Mutating a minibinder against an effector-binding domain

The target is an effector-binding domain-containing protein: MDYEIKLLDLPAQPVLIMHAVLPVEKLPEFFGKAFGGVMAYLGEIGEAPTGMPFGAYYNLDMSALEIEAGFPVAHKLPDRGELLCKEIPAGKFVSTVHRGAYDTMVPAYEAMTEWAKTNHLEPSGVAYEYYLNDPSADPSIVAETEVRFPVKE

The starting binder is a 65-residue helical design: SDEERARELFEELRAIAEEKREEKREEGDPLAFSYDPLISVLDIAFVREGIEVDVLERIVDYYKN

The predicted pose of the binder on its target:
């Protein structure tokens, strides 16, 4: 499968997230709690996210997955309980959009890794996934997921 | 073989994710897709690092109990 891969140069991005280290089977509960919690907080203060929900994957340890989940926001906000305001650092990101089911994403990751290598870029080891639509809302929708790898300069 | 058993467990996990997604949709939960990233990260980890069958069995057992 051929991917359109881009190198993005992005400013620092404020985000509102939850952070966890968890056994992977708890990931769906965590995403629901994080995404729901962020939307509830923003709704209470009359604001909206500035981009799509995302997950940040820091490792592949299925017994202790380090994950952050949440939304980009317009500006820094106070922490609230388990909700933390952080920044995705400014910098360069290898990026592609995967269209298809979630069990078909390995080729996108492989293509991005090879593309980075060919272009002399070193991924820092974090994978960002932005969930661009929800195919469960309409069975005719093909899932779209943007994957970003931050790279070292 | 361990690889064959792992593929059976992945098929079972896909079926569980579909069932859970449907339940969340019926509840009106706007984040019904939350089970799909689970399948993705497991597939990536299996291909890149290998996952022991016992780990996959633990995950399936979690959703059945």
């Amino acid at each position: 499968m051929d991917y359109e891969i881009k190198l993005l140069d992005l400013p620092a991005q404020p985000v509102l997230i939850m952070h966890a280290v968890l056994p992977v089977e708890k990931l769906p509960e965590f995403f629901g709690k994080a995404f729901g919690g962020v939307m509830a907080y923003l709704g209470e203060i009359g604001e909206a996210p500035t981009g799509m929900p995302f997950g940040a994957y820091y490792n592949l340890d299925m017994s202790a997955l380090e994950i952050e989940a949440g939304f980009p926001v317009a500006h820094k906000l106070p922490d609230r309980g388990e909700l933390l305001c952080k920044e995705i650092p400014a910098g360069k990101f290898v990026s592609t959009v995967h269209r298809g089911a979630y069990d078909t994403m390995v080729p996108a990751y492989e293509a991005m890794t090879e593309w980075a290598k060919t272009n002399h870029l070193e991924p820092s080891g974090v994978a960002y996934e932005y969930y661009l639509n929800d195919p469960s809302a309409d069975p005719s929708i093909v899932a779209e997921t943007e994957v970003r790898f931050p790279v070292k300069e | 073989s361990d690889e064959e058993r792992a593929r059976e467990l992945f098929e079972e996990l896909r079926a569980i994710a579909e069932e859970k997604r449907e339940e969340k949709r019926e509840e009106g939960d706007p984040l019904a897709f939350s089970y799909d990233p689970l399948i993705s990260v497991l597939d990536i980890a299996f291909v890149r690092e290998g996952i022991e069958v016992d780990v996959l069995e633990r995950i399936v057992d979690y959703y059945k109990n």

The binder's second helix lies across a largely hydrophobic site that includes target Pro28, Phe31, Tyr57, Leu60, Met62, Tyr102 and Tyr131. Its first helix reaches target Asp103, and its third meets target Glu25. All structures and binding outcomes here are computed, not measured. Each variant is compared with the template, the best design so far.

When asparagine is introduced in place of binder Arg48, predicted binding improves. The arginine only grazes target Tyr109 and Thr113, and the asparagine only grazes target Leu60, so contacts hardly explain the gain. This variant becomes the template.

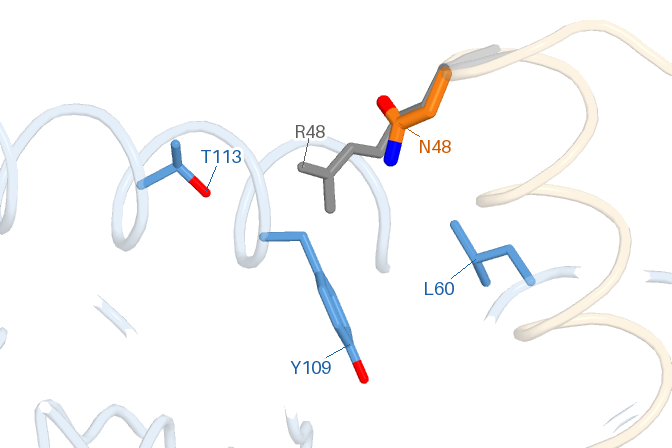
Arg48 to asparagine near target Leu60, Tyr109 and Thr113, with the old side chain gray, the new one orange and target residues blue. The close-ups each come from a single predicted structure, whose polar contacts are dashed; the text goes by what most predictions agree on, which may be fewer bonds.

Glutamate in place of binder Asp43 is predicted to underperform the template badly. The aspartate rests against target Val106, whereas the variant has no reliable binding mode. The charge is unchanged, so the extra length may be the trouble.

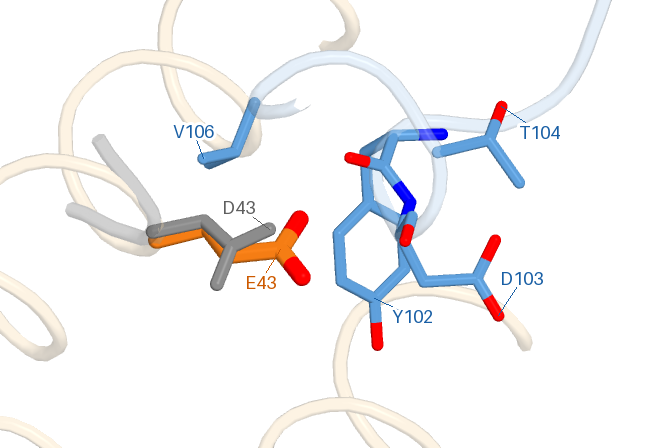
Asp43 to glutamate near target Asp103 and Val106.

With tyrosine in place of binder Ser34 and glutamine in place of Asp43, predicted binding is far weaker. Ser34 touches target Pro28 and Phe31 in the template, but this variant cannot be placed with confidence. Lengthening residue 43 is again a suspect, though the tyrosine could also contribute.

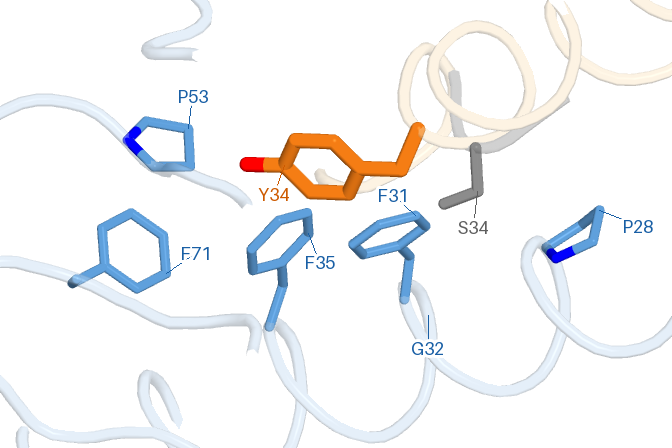
Ser34 to tyrosine near target Pro28, Phe31 and Phe35.

If the binder takes tyrosine in place of Ser34 and glycine in place of Ser40, the template remains much the better predicted binder. Glycine cannot make Ser40's hydrogen bond to target Glu129 or match its packing on target Tyr102. No dependable complex emerges, and neither mutation can be singled out.

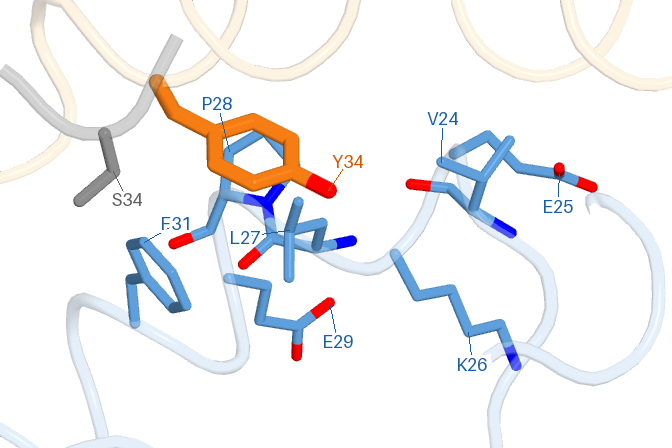
Ser34 to tyrosine, laid onto the earlier design's pose, near target Pro28 and Phe31.

When tyrosine goes in place of binder Arg14 and tryptophan in place of Phe33, predicted binding holds steady. Tyr14 still touches target Asp103 but forfeits the salt bridge, while Trp33 adds target Phe31 to the existing aromatic contacts. The effects may cancel, and the template stays.

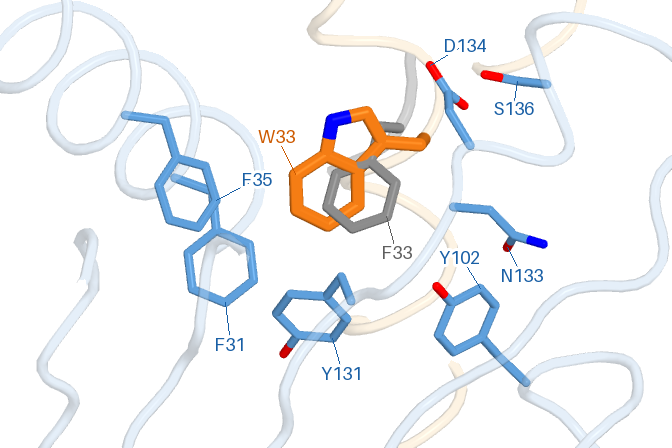
Phe33 to tryptophan near target Phe31, Phe35 and Tyr131.

Aspartate in place of binder Arg21, with tyrosine in place of Glu49, falls far below the template in predicted binding. Arg21 has no persistent target contact, and Glu49 lies against target Leu60. With no trustworthy model of the variant, charge reversal and added bulk both remain possible causes.

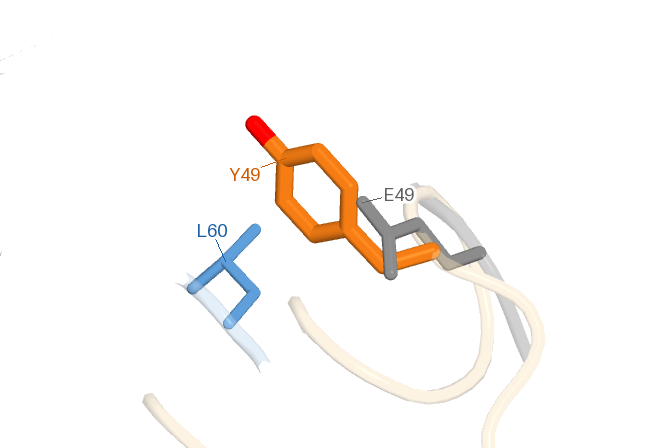
Glu49 to tyrosine, laid onto the earlier design's pose, beside target Leu60.

With valine in place of binder Glu49, predicted binding is about the same. Both side chains contact target Leu60, suggesting that the carboxylate is dispensable. The template is kept.

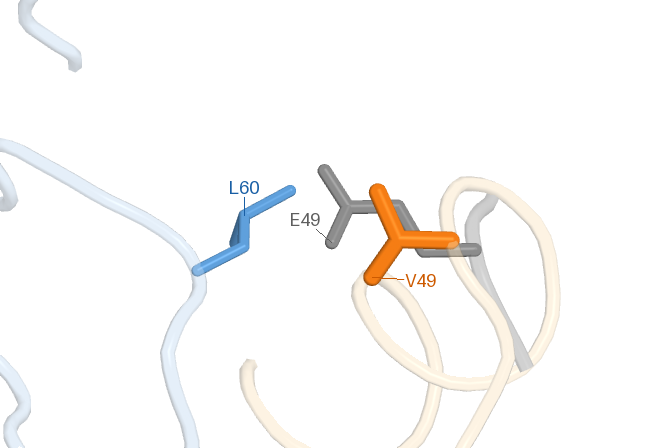
Glu49 to valine beside target Leu60.

If tyrosine stands in place of binder Ile39, the template is expected to bind far better. Isoleucine sits against target Asp103, whereas the ring only brushes target Tyr102. Binder Arg21 gains a hydrogen bond to that tyrosine, but Arg14 loses its salt bridge, so the bulk seems to rearrange this edge.

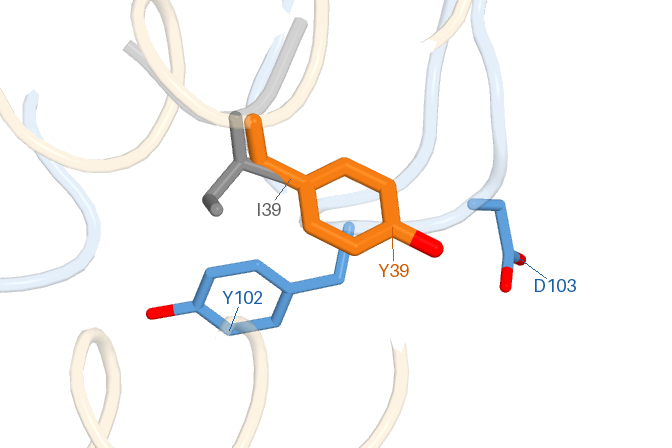
Ile39 to tyrosine near target Tyr102 and Asp103.

When the binder receives isoleucine in place of Val47, asparagine in place of Arg58 and arginine in place of Tyr62, predicted binding declines sharply. In the template, Val47 meets target Val106 and Tyr62 covers target Glu25 and Lys26. Arg58 makes a salt bridge to target Glu25 and hydrogen bonds to target Ser63 and the Met62 backbone. Losing that network could explain why no convincing complex forms, but the mutations are not separated.

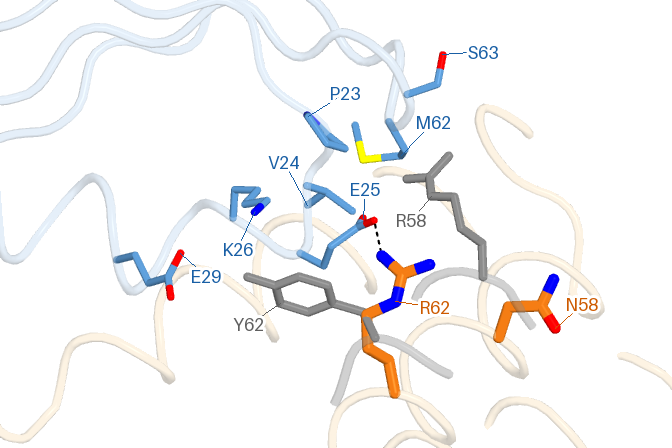
Arg58 to asparagine and Tyr62 to arginine near target Glu25, Lys26, Met62 and Ser63.

Tyrosine in place of binder Ser34, together with isoleucine in place of Pro37, is predicted to outperform the template. Tyr34 extends the serine's contacts to target Gly32 and Phe35. Ile37 keeps target Phe31 and Tyr131 and adds Tyr102. Given the earlier setbacks with Tyr34, replacing the rigid proline may help the ring fit this hydrophobic patch. Both mutations are carried forward.

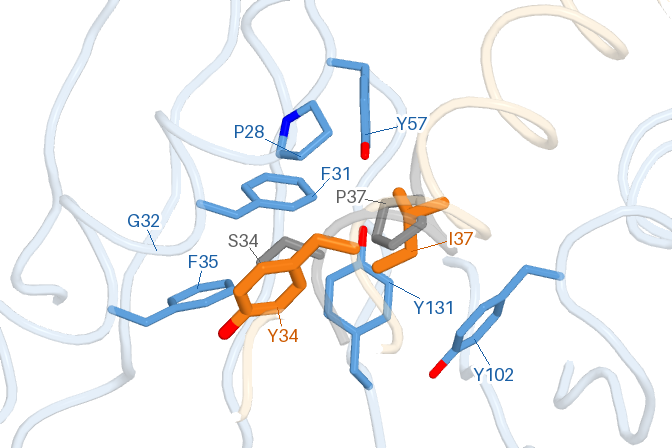
Pro37 to isoleucine and Ser34 to tyrosine near target Phe31, Phe35, Tyr102 and Tyr131.

With tryptophan in place of binder Phe33 and leucine in place of Arg58, predicted binding is weaker. Trp33 hydrogen-bonds to target Tyr102 and adds packing on target Tyr131, Asp134 and Pro135, but Leu58 keeps none of the arginine's interactions. As tryptophan was tolerated earlier, the lost polar network is the likelier cause.

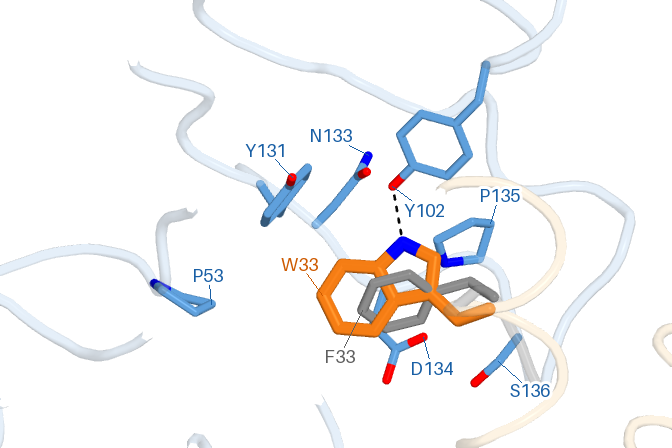
Phe33 to tryptophan near target Tyr102, Tyr131, Asp134 and Pro135.

If the binder carries phenylalanine in place of Val41, serine in place of Glu49 and asparagine in place of Tyr63, the template is far ahead in predicted binding. Phe41 keeps target Tyr57 and trades Met62 for Val24, Leu60 and Leu65, while Ser49 leaves target Leu60. Asn63 loses the hydrogen bond to the target Glu25 backbone, and binder Arg58 loses its hydrogen bonds too. The ring's wider reach apparently cannot compensate.

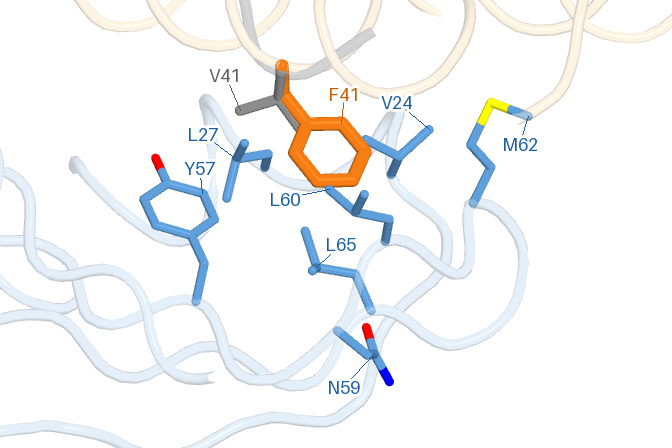
Val41 to phenylalanine among target Val24, Tyr57, Leu60 and Leu65.

When tyrosine is put in place of binder Ala32 and phenylalanine in place of Asp36, predicted binding drops steeply. Tyr32 turns a glancing contact with target Ser136 into packing and a backbone hydrogen bond, and Phe36 meets target Tyr102 as the aspartate did. These contacts do not account for the drop.

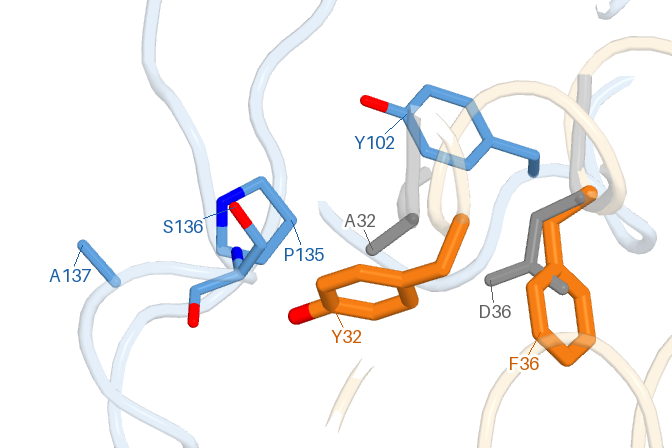
Ala32 to tyrosine and Asp36 to phenylalanine near target Tyr102 and Ser136.

Glycine in place of binder Ser40, valine in place of Glu49 and isoleucine in place of Val60 together beat the template in predicted binding. Gly40 gives up a hydrogen bond to the target Tyr102 backbone, Val49 stays on target Leu60, and residue 60 has no lasting target contact either way. Binder Ile39 regains target Asp103, perhaps because glycine allows a closer approach. Glycine fared badly with Tyr34 while Pro37 remained, so context seems to matter. All three join the template.

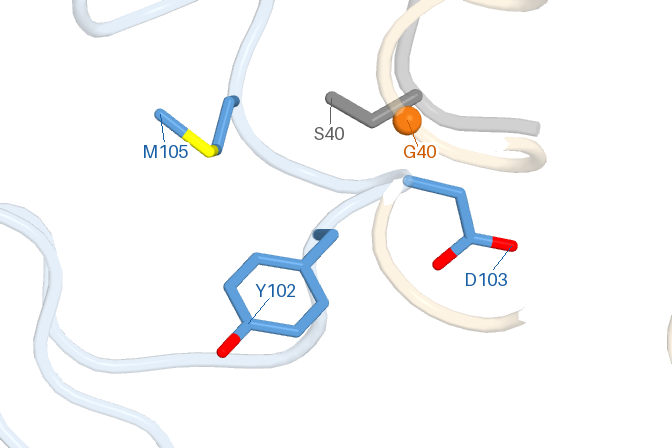
Ser40 to glycine near target Tyr102 and Asp103.

With lysine in place of binder Arg14 and threonine in place of Asn48, predicted binding is stronger. Lysine preserves the salt bridge to target Asp103 and also packs against it. Thr48 only skims target Leu60 and Val106, while binder Ile44 gains contact with that leucine. Either mutation could be responsible, and both are kept.

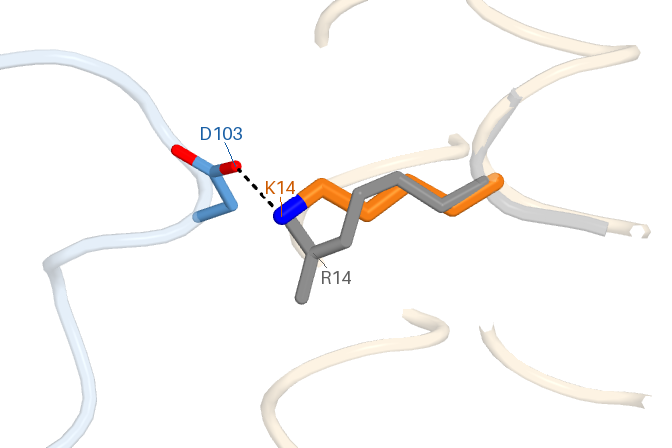
Arg14 to lysine beside target Asp103.

If the binder has glutamate in place of both Phe33 and Ile39, the template is by far the better predicted binder. Glu33 hydrogen-bonds to target Tyr102 but loses the ring's packing there and on target Tyr131, Asp134 and Pro135. Glu39 brings negative charge close to target Asp103, and the Lys14 salt bridge disappears. Lost packing and repulsion probably both count.

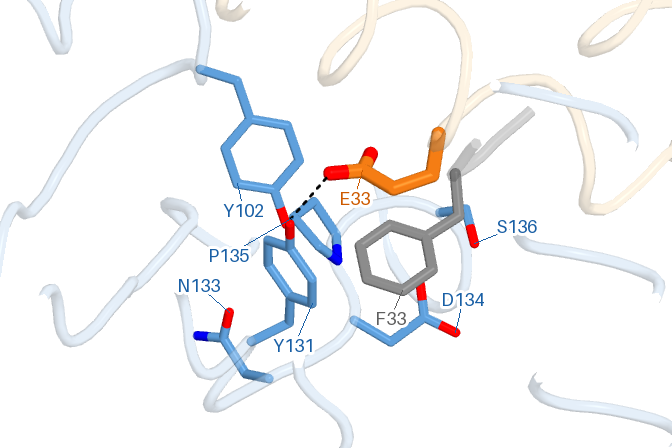
Phe33 to glutamate near target Tyr102, Tyr131, Asp134 and Pro135.

When leucine comes in place of binder Tyr35 and glutamate in place of Ala45, predicted binding declines. The positions keep their respective partners, target Pro28 and Met62, but binder Lys14 loses its salt bridge and Ile39 leaves target Asp103. A carboxylate against methionine may be a poor match, though it is not tested alone.

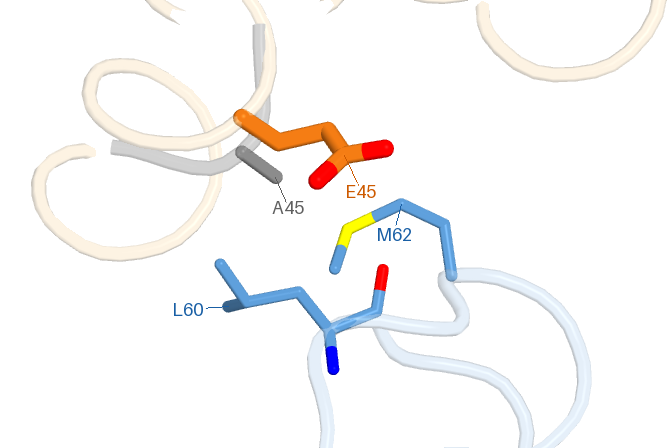
Ala45 to glutamate near target Leu60 and Met62.

Phenylalanine in place of binder Arg25, with asparagine in place of Tyr63, is predicted to trail the template by a wide margin. Phe25 makes firmer contact with target Ser136 and Pro139, but Asn63 again loses the packing and backbone hydrogen bond at target Glu25. Both Asn63 variants fare badly, which suggests that the tyrosine matters.

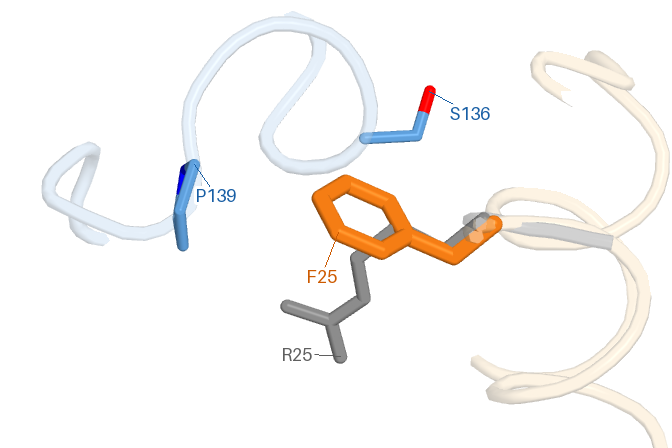
Arg25 to phenylalanine near target Ser136 and Pro139.

The best design carries Lys14, Tyr34, Ile37, Gly40, Thr48, Val49 and Ile60. It has a confidently modelled interface and is predicted to bind far better than the starting design.

Its sequence is: SDEERARELFEELKAIAEEKREEKREEGDPLAFYYDILIGVLDIAFVTVGIEVDVLERIIDYYKN

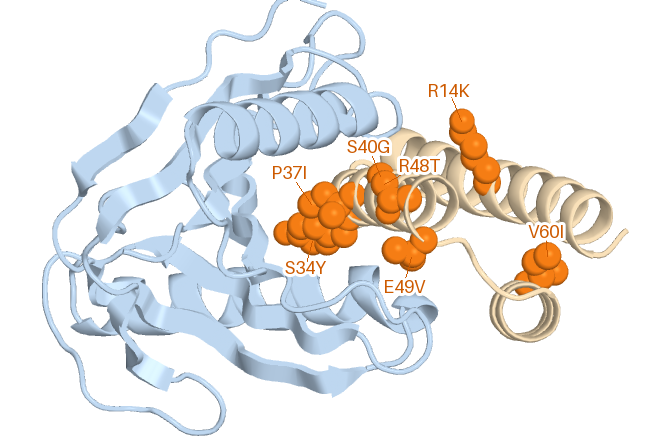
The final complex, with the target pale blue, the binder pale orange and side chains that differ from the start as orange spheres.

The predictions favor a hydrophobic face on the binder's second helix: an aromatic at 33 against target Tyr102 and Tyr131, and Tyr34 paired with Ile37 over target Phe31. Aliphatic residues at 38, 41, 44, 45 and 49 cover target Val24, Tyr57, Leu60 and Met62. Glycine suits binder position 40 once Ile37 is present, and a small polar residue suits 48. At the edges, the models favor a positive charge at binder 14 and isoleucine at 39 beside target Asp103, with binder Arg58 and Tyr63 holding target Glu25.

They disfavor a longer side chain at binder 43 or a ring at 39. On the less certain evidence of combined mutations, they also argue against acids at 33, 39 and 45, rings at 32 and 36 together, and replacing Arg58 or Tyr63.